Mutating an antibody Fv against D-fructose-6-phosphate amidotransferase

The starting design is an antibody Fv, a heavy and a light variable domain, and it has no reliably predicted way of sitting on its target. That target is D-fructose-6-phosphate amidotransferase from Pseudomonadota, possibly just one domain of it. Every structure and change in binding described here is computed, not measured.

Target sequence: MAAYVIAEVNVTEPKSYEEYRKLVPATLEKHGGRFLVRGGAVETKEGGWAPARIVVLEFSSMAQARNWYHSPEYQQALAIRLKTADSKVIFVEGA

Starting design: VH: EVKLQESGPSLVKPSQTLSLTCSVTGDSITNKYWSWIRQFPGNRLEYMGFVSFSGSTYYNPSLKSRISITRDTSKNQYYLDLNSVTTEDTAVYYCANDSLYYWGQGTTVTVSS VL: DIELTQSPATLSVTPGNSVSISCRASQSLKSDDGDLLLFWYQQKSHESPRLLIKYASKLESGIPSRFSGSGSGTDFTLSINSVETEDLAVYFCQQSYGKISTFGGGTKLEIK

Predicted structure:
């Protein structure tokens, strides 16, 4: 069962957020994750939901997504994201 | 709520060092990048540089080695030093965060004999 | 250095009419993620600048909906629909694509 990490990100500090962005790809590679969506254009259809930035990651399993999230290398990057963006993040099991 | 307040002298003589303080309340200065911006007569804005989470700095090349930005985390303040000023450095000086969302009220500095 | 060229330098408008302000960048402000790193500020007399528009088109919280932004890479527009007397200010574009931000020269909006 693939796993997906879905994030709604409102960047509040653009220059310092770039430090986070630059660190993330290496953390994903280490844990078999990949970007499916990385801040692509958003079109609102219903419900007035207009997120600033959407990120979708894919992992081979929920366990791999959790291992990535709690890894030392990702936690270093996360500390920057928490200071530079307001985020909502969920992990979703695939079909 | 984050608030910023500039303080320092309003008059500086040519060739001296301009030194300003930004006092930050409502957040720790270690939680953001912090910037200095100035506004010349005639409204032109110039971004001067920033200090990062770790205290590392990045400066506008137009200011070369004249600029120094430092901080004191125990006082929750960061500082601007601009060396060897001329009348061209007369401006309103602002402190601000990285996104330029939170601004101080600005302090007018005149460089004059 | 990323230059931002604003036009016009001054606008004069009757309340209720609409205006547009142009900002042109010397290079694309589009990030690797597709974000347009162009921001709009309002500065009223004796005040510091106030953020209006993020990422070229995203209205900042608390800003009236008569303000809007659009753009593509190098050409950006701030629009004010049905100008009100409180909109008397100087308007600036600002880029965050470079480590060192730059600003447009400003547009003074005058109310007739």
């Amino acid at each position: 069962m693939a796993a997906y990490v879905i994030a709604e990100v409102n960047v509040t500090e653009p220059k310092s957020y770039e430090e986070y962005r630059k660190l993330v790809p290496a953390t994903l590679e280490k844990h078999g994750g990949r970007f499916l969506v990385r801040g692509g254009a958003v079109e609102t259809k219903e419900g007035g939901w207009a997120p600033a930035r959407i990120v979708v990651l894919e992992f081979s399993s929920m366990a791999q997504a959790r291992n990535w999230y709690h890894s030392p290398e990702y936690q270093q990057a996360l500390a920057i994201r928490l200071k530079t963006a307001d985020s909502k993040v969920i992990f979703v099991e695939g079909a | 709520e984050v608030k910023l307040q500039e303080s320092g002298p309003s008059l500086v003589k040519p060739s001296q060092t301009l030194s300003l303080t930004c006092s930050v309340t409502g957040d720790s200065i270690t939680n953001k990048y912090w910037s200095w911006i100035r506004q010349f007569p005639g409204n032109r804005l110039e971004y001067m540089g920033f200090v990062s989470f770790s205290g590392s700095t990045y400066y506008n090349p137009s200011l070369k080695s004249r600029i120094s930005i430092t901080r004191d985390t125990s006082k929750n303040q960061y500082y601007l030093d601009l060396n060897s000023v001329t009348t061209e450095d007369t401006a309103v000086y602002y402190c601000a965060n990285d996104s330029l969302y939170y601004w101080g009220q600005g302090t007018t500095v005149t460089v004059s004999s | 250095d990323i230059e931002l060229t604003q036009s016009p330098a001054t606008l004069s408008v009757t309340p209720g009419n609409s205006v547009s302000i142009s900002c042109r960048a010397s290079q694309s402000l589009k990030s690797d993620d597709g974000d347009l790193l162009l921001f709009w500020y309002q500065q009223k007399s004796h005040e510091s600048p106030r953020l209006l528009i993020k990422y070229a088109s995203k209205l900042e919280s608390g800003i009236p909906s008569r303000f809007s932004g659009s753009g593509s890479g190098t050409d950006f527009t701030l629009s004010i629909n049905s100008v009100e007397t409180e909109d008397l200010a100087v308007y600036f574009c600002q880029q965050s694509y470079g480590k060192i931000s730059t600003f447009g020269g400003g547009t003074k909006l005058e109310i007739k």

Binder residues carry the prefix H: or L: for their chain, and unprefixed residues belong to the target. Numbering runs sequentially along each chain and follows no antibody scheme. Each variant is built on, and compared with, the best design so far, called the current lead.

Variant 1. H:Y33D in CDR-H1 is combined with L:S31N in CDR-L1, and predicted engagement with the target intensifies greatly. A defined pose appears. H:Asp33 hydrogen bonds to Ser16, although it lies near the like charge of Glu13, while L:Asn31 hydrogen bonds to Glu18 and rests against Arg21. Short polar side chains plausibly suit this charged helical surface, but neither mutation can be credited alone. Both enter the current lead.

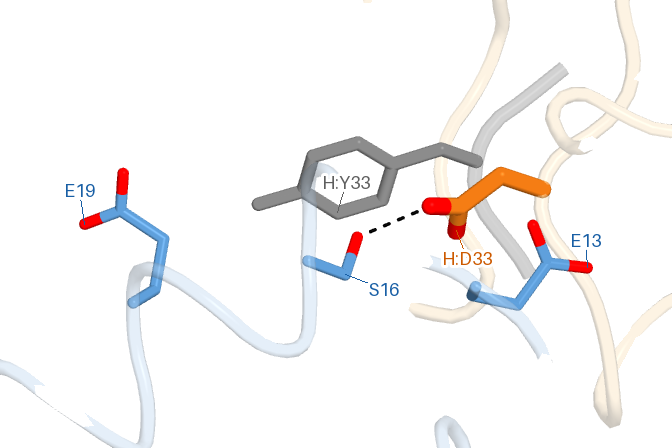
H:Y33D near Glu13, Ser16 and Glu19, with the old side chain gray, the new one orange and target residues blue. Each close-up shows one of several predicted models, with close polar atoms joined by dashes; only those that persist from model to model count as bonds in the text.

Variant 2. With L:D33E in CDR-L1 and L:K99Y in CDR-L3, the binder is predicted to underperform the current lead. Glutamate keeps the aspartate's salt bridges to Arg21, Arg38 and Arg53. Tyrosine keeps the backbone hydrogen bond to Lys15 but replaces the lysine's salt bridge to Glu19 with a hydrogen bond. Nearby, Arg21 loses L:Asn31 and L:Asp32 and pairs with L:Asp35. The cost may lie in this rearrangement or in the missing positive charge. Neither mutation is kept.

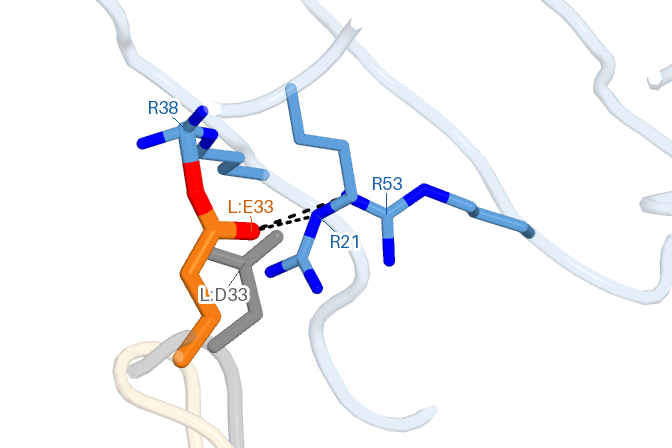
L:D33E with Arg21, Arg38 and Arg53.

Variant 3. For L:N31Y in CDR-L1 with L:S101D in CDR-L3, binding probably deteriorates sharply, and no dependable pose remains. In the current lead, L:Asn31 bonds to Glu18 and leans on Arg21, and L:Ser101 hydrogen bonds to Lys15. A tyrosine ring may be too bulky for the first site. Aspartate near a lysine looks attractive on paper, yet it does not rescue this pair, which is discarded.

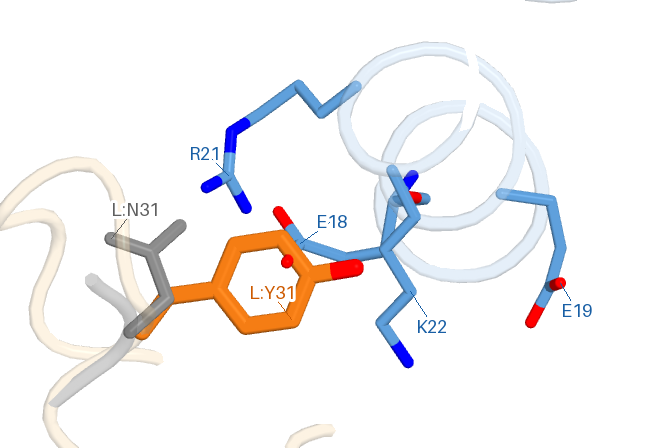
L:N31Y laid onto the earlier design's pose, with Glu18, Glu19, Arg21 and Lys22.

Variant 4. H:F53E in CDR-H2 is paired with L:D32Q in CDR-L1, and engagement likely fades badly. The model can no longer place the binder with confidence. H:Phe53 in the current lead lies against Ile80 and Lys83, a nonpolar contact that glutamate would reproduce poorly. Glutamine, meanwhile, lacks the charge behind L:Asp32's salt bridge to Arg21. Either loss could matter, and the current lead stands.

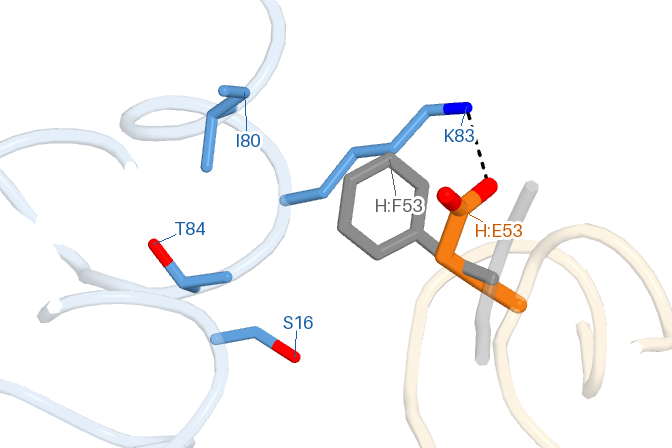
H:F53E with Ser16, Ile80, Lys83 and Thr84.

Variant 5. With H:N31G in CDR-H1 and L:S101R, the modelled binder falls far short of the current lead and has no settled pose. Glycine removes the side chain of a residue that hydrogen bonds to Lys83. Arginine puts a long, positive group where serine bonds to Lys15, inviting crowding and repulsion. Both explanations are inferences, and both mutations are dropped.

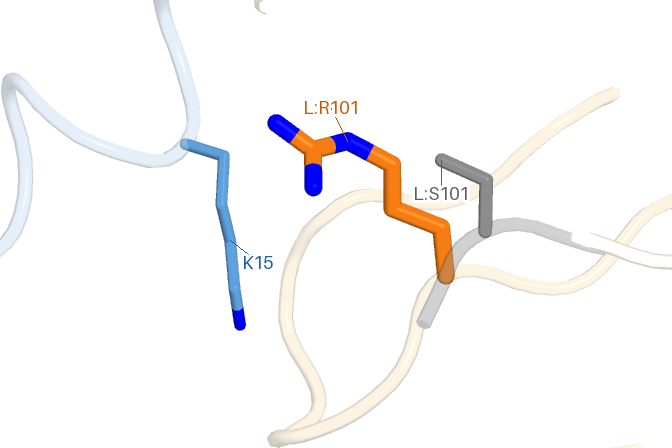
L:S101R with Lys15.

Variant 6. For H:F53W with H:S99T in CDR-H3, predicted binding deteriorates severely, and the pose becomes uncertain. These look like conservative mutations, but both add bulk. Tryptophan must fit where phenylalanine meets Ile80 and Lys83. Threonine adds a methyl group where serine bonds to the Thr12 backbone and, through its own backbone, to Glu13. At least one site may have little spare room. The current lead is unchanged.

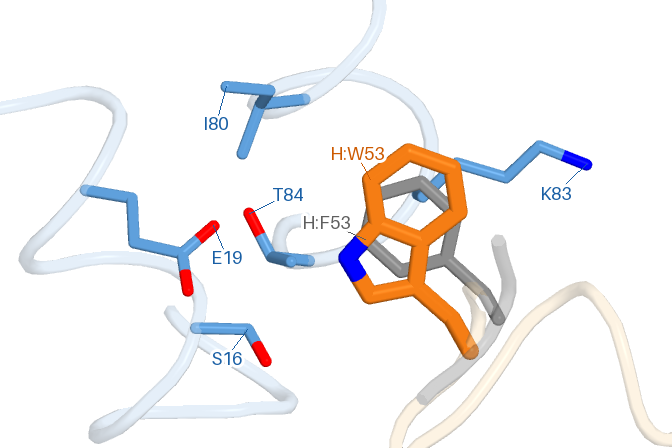
H:F53W with Ser16, Glu19, Ile80, Lys83 and Thr84.

Variant 7. L:D33Q comes with L:Y55S in CDR-L2, and engagement likely weakens. Glutamine still lies against Arg21 and Arg38, but being neutral it gives up the salt bridges to them and to Arg53. Serine does not maintain the tyrosine's contact with Pro14. L:Asn31 also lets go of Glu18 and Arg21. The lost charge pairing and ring contact probably outweigh the relief of L:Asp35 no longer sitting close to Glu18. The pair is not retained.

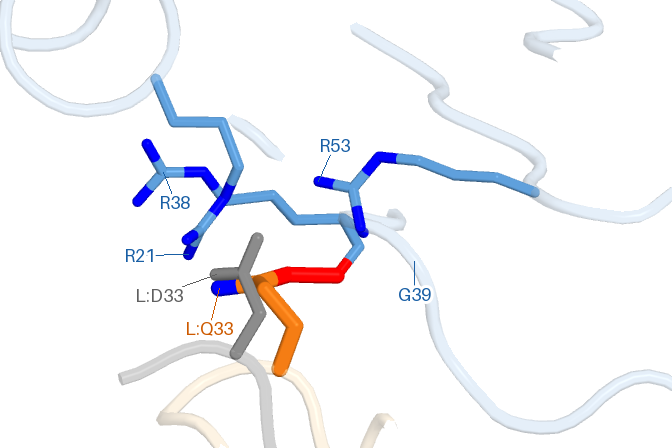
L:D33Q with Arg21, Arg38, Gly39 and Arg53.

Variant 8. With H:D33N and the CDR-L3 mutation L:G98W, the binder is predicted to outbind the current lead. Asparagine preserves the hydrogen bond to Ser16 while removing the negative charge beside Glu13, which is a plausible source of the gain. Tryptophan only grazes Lys15, as glycine does, so the contacts reveal no role for it, though they cannot exclude one. Both mutations join the current lead.

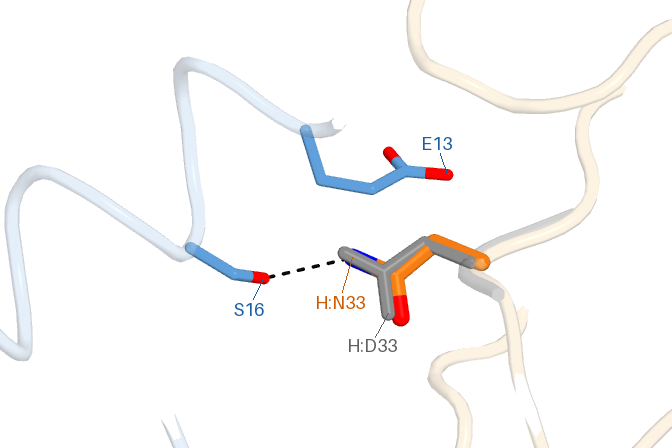
H:D33N with Glu13 and Ser16.

Variant 9. For L:D33S with L:Y55T, binding probably deteriorates steeply, leaving no trustworthy pose. Serine cannot replace the aspartate's salt bridges to Arg21, Arg38 and Arg53, and threonine has no ring to lay over Val11 and Pro14. As in variant 7, the charge and the ring go together, so their separate worth is unknown. The current lead keeps both.

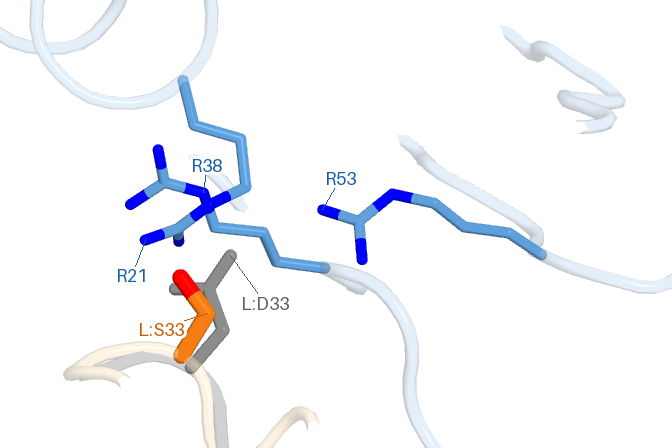
L:D33S laid onto the earlier design's pose, with Arg21, Arg38 and Arg53.

Variant 10. H:S54D in CDR-H2 accompanies L:S96L in CDR-L3, and engagement likely intensifies. Neither serine nor aspartate at H:54 makes a lasting target contact. Leucine lies against Lys15 as serine does, and may cover its hydrocarbon stem better. The clearer changes occur around Glu13, which gains packing from H:Lys32 and hydrogen bonds from H:Asn97 and the H:Ser99 side chain. Lost are the bonds from the H:Ser99 backbone to Glu13, H:Asn33 to Ser16, and L:Lys58 to the Ala52 backbone. The benefit may therefore be indirect. Both mutations are carried forward.

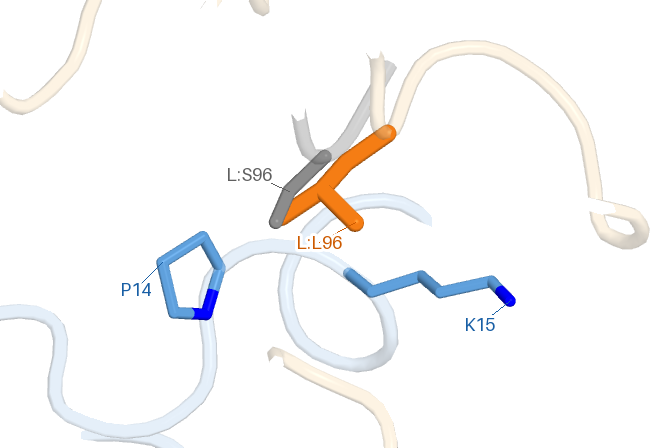
L:S96L with Pro14 and Lys15.

Variant 11. With H:T30A in CDR-H1 and H:Y102F in CDR-H3, the binder is expected to lag far behind the current lead. H:30 loses its backbone hydrogen bond to Lys83, and H:102 its faint contact with Glu13. Since alanine has the same backbone, the loop has presumably shifted. H:Asp98 now sits near the like charge of Glu13, H:Lys32 leaves that residue, and H:Ser99 and L:Ser101 lose their bonds to Lys15. Regained bonds to Ser16 and Glu13 evidently do not compensate, and the pair is set aside.

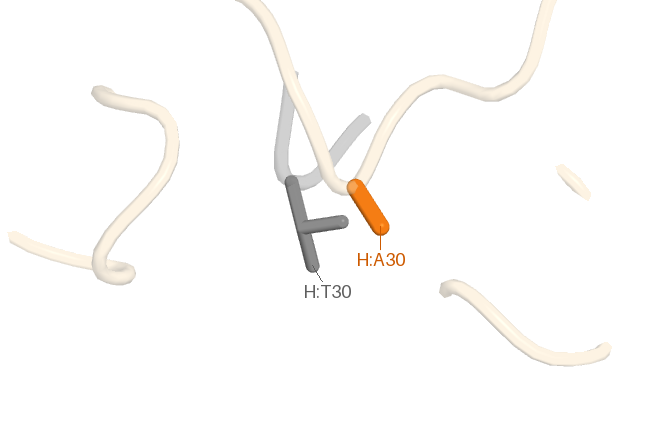
H:T30A, with no target residue close enough to be drawn.

Variant 12. For H:S99A with L:Y55F, predicted binding deteriorates greatly. Each mutation deletes a hydroxyl. Alanine merely rests on Pro14, giving up the serine's hydrogen bonds to Glu13 and the Lys15 backbone, whereas phenylalanine keeps the Pro14 contact and also reaches Val11. H:Asp98 again approaches Glu13, and both it and L:Ser101 lose contacts with Lys15. The serine is the likelier culprit, although it is not tested alone. Neither mutation is adopted.

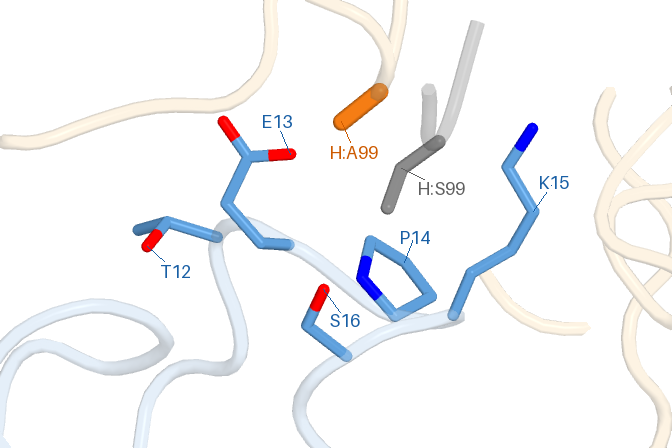
H:S99A with Thr12, Glu13, Pro14, Lys15 and Ser16.

Variant 13. H:K32Q in CDR-H1 is combined with H:F50G in CDR-H2, and engagement likely fades markedly. Glutamine still lies against Glu13, though without a complementary charge. Glycine loses only a marginal contact with Lys15, and L:Ser101 loses its bond to the same residue. These contacts hardly explain so large a drop. Removing the phenylalanine may leave a cavity that unsettles the neighboring loops. The current lead stays.

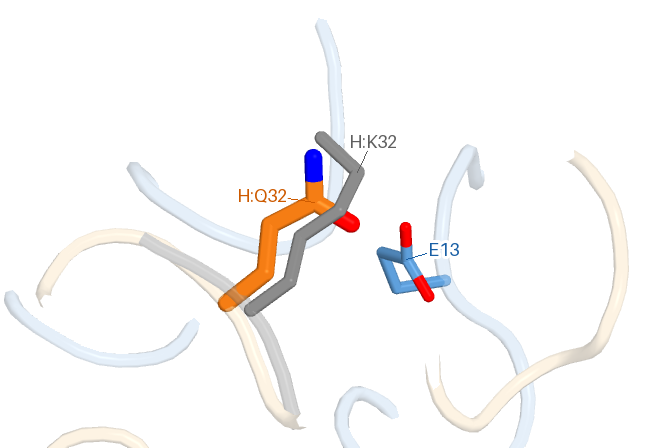
H:K32Q with Glu13.

Variant 14. With L:D32E and L:S101T, the binder is predicted to roughly match the current lead. Glutamate retains the salt bridge to Arg21, suggesting that either acid can serve here. Threonine only brushes Lys15 in place of the serine's hydrogen bond, and L:Lys99 loses its salt bridge to Glu19. Neither interaction therefore seems indispensable. With no clear gain, the mutations are not taken up.

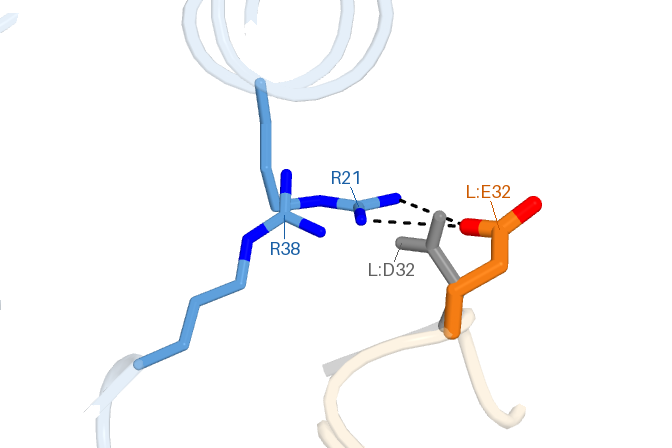
L:D32E with Arg21 and Arg38.

Variant 15. For L:D32E with L:K99A, binding probably deteriorates. Glutamate again pairs with Arg21. Alanine keeps the backbone bond to Lys15 but cannot bridge to Glu19, and L:Ser101 loses its bond to Lys15. Because L:D32E is tolerated in variant 14, suspicion falls on L:K99A. That variant also lacks the Glu19 bridge, however, so the lysine may contribute more through its general charge or its shape. The current lead is retained.

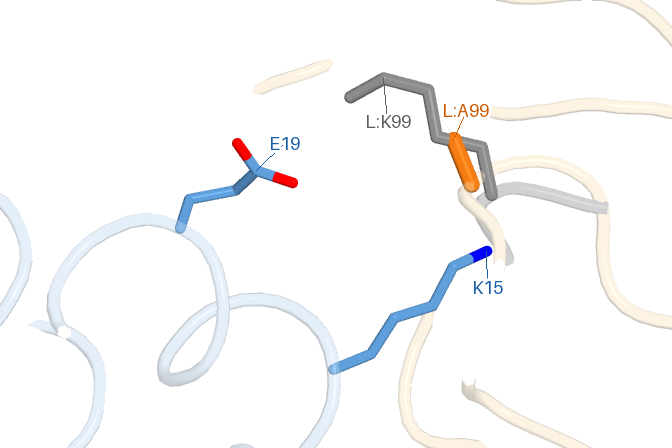
L:K99A with Lys15 and Glu19.

Variant 16. L:D32S is paired with L:F39R, both in CDR-L1, and predicted engagement fades drastically, with no reliable pose. Serine removes the charge that pairs with Arg21. Arginine replaces a ring resting on Pro14 with a charged group poorly suited to that nonpolar contact. Either could be responsible, and neither is kept.

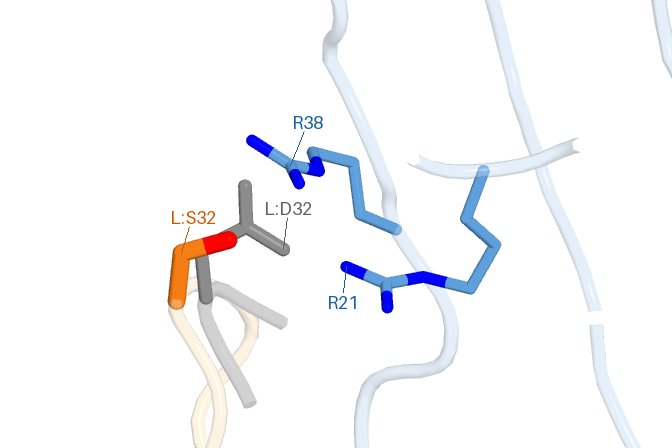
L:D32S laid onto the earlier design's pose, with Arg21 and Arg38.

The best design overall is variant 10, which differs from the start by H:Y33N, H:S54D, L:S31N, L:S96L and L:G98W. It is predicted to bind far better than the start, with moderate confidence in the modelled interface.

Final design: VH: EVKLQESGPSLVKPSQTLSLTCSVTGDSITNKNWSWIRQFPGNRLEYMGFVSFDGSTYYNPSLKSRISITRDTSKNQYYLDLNSVTTEDTAVYYCANDSLYYWGQGTTVTVSS VL: DIELTQSPATLSVTPGNSVSISCRASQSLKNDDGDLLLFWYQQKSHESPRLLIKYASKLESGIPSRFSGSGSGTDFTLSINSVETEDLAVYFCQQLYWKISTFGGGTKLEIK

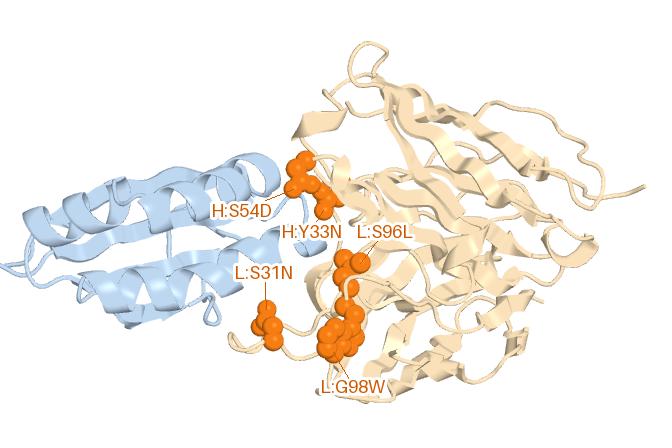
The whole final complex, with the target pale blue, the binder pale orange and side chains that differ from the start as orange spheres.

What does this target want? The predictions favor a binder centered on the stretch from Glu13 to Arg21. Around Glu13 they favor hydrogen bond donors, namely H:Asn97 and a small hydroxyl at H:99, with H:Lys32 alongside and neutral asparagine at H:33. Pro14 is covered by the rings of H:Tyr101, L:Phe39 and L:Tyr55. Lys15 takes a salt bridge from H:Asp98, packing from L:Leu96 and hydrogen bonds from H:Tyr47 and L:Ser101, where threonine is also tolerated.

At the flanks, the predictions favor an acidic CDR-L1 against Arg21, Arg38 and Arg53, with aspartate at L:33 and either acid at L:32. They also favor asparagine at L:31 by Glu18, lysine at L:99 by Glu19, and H:Thr30, H:Asn31 and H:Phe53 against Lys83.

The mutations to avoid are those that bring negative charge toward Glu13, neutralize the CDR-L1 acids, strip the rings from Pro14 or H:50, or put bulk or charge at H:53 and L:101. Because every variant carries paired mutations, these preferences are firmer as a pattern than at any single position.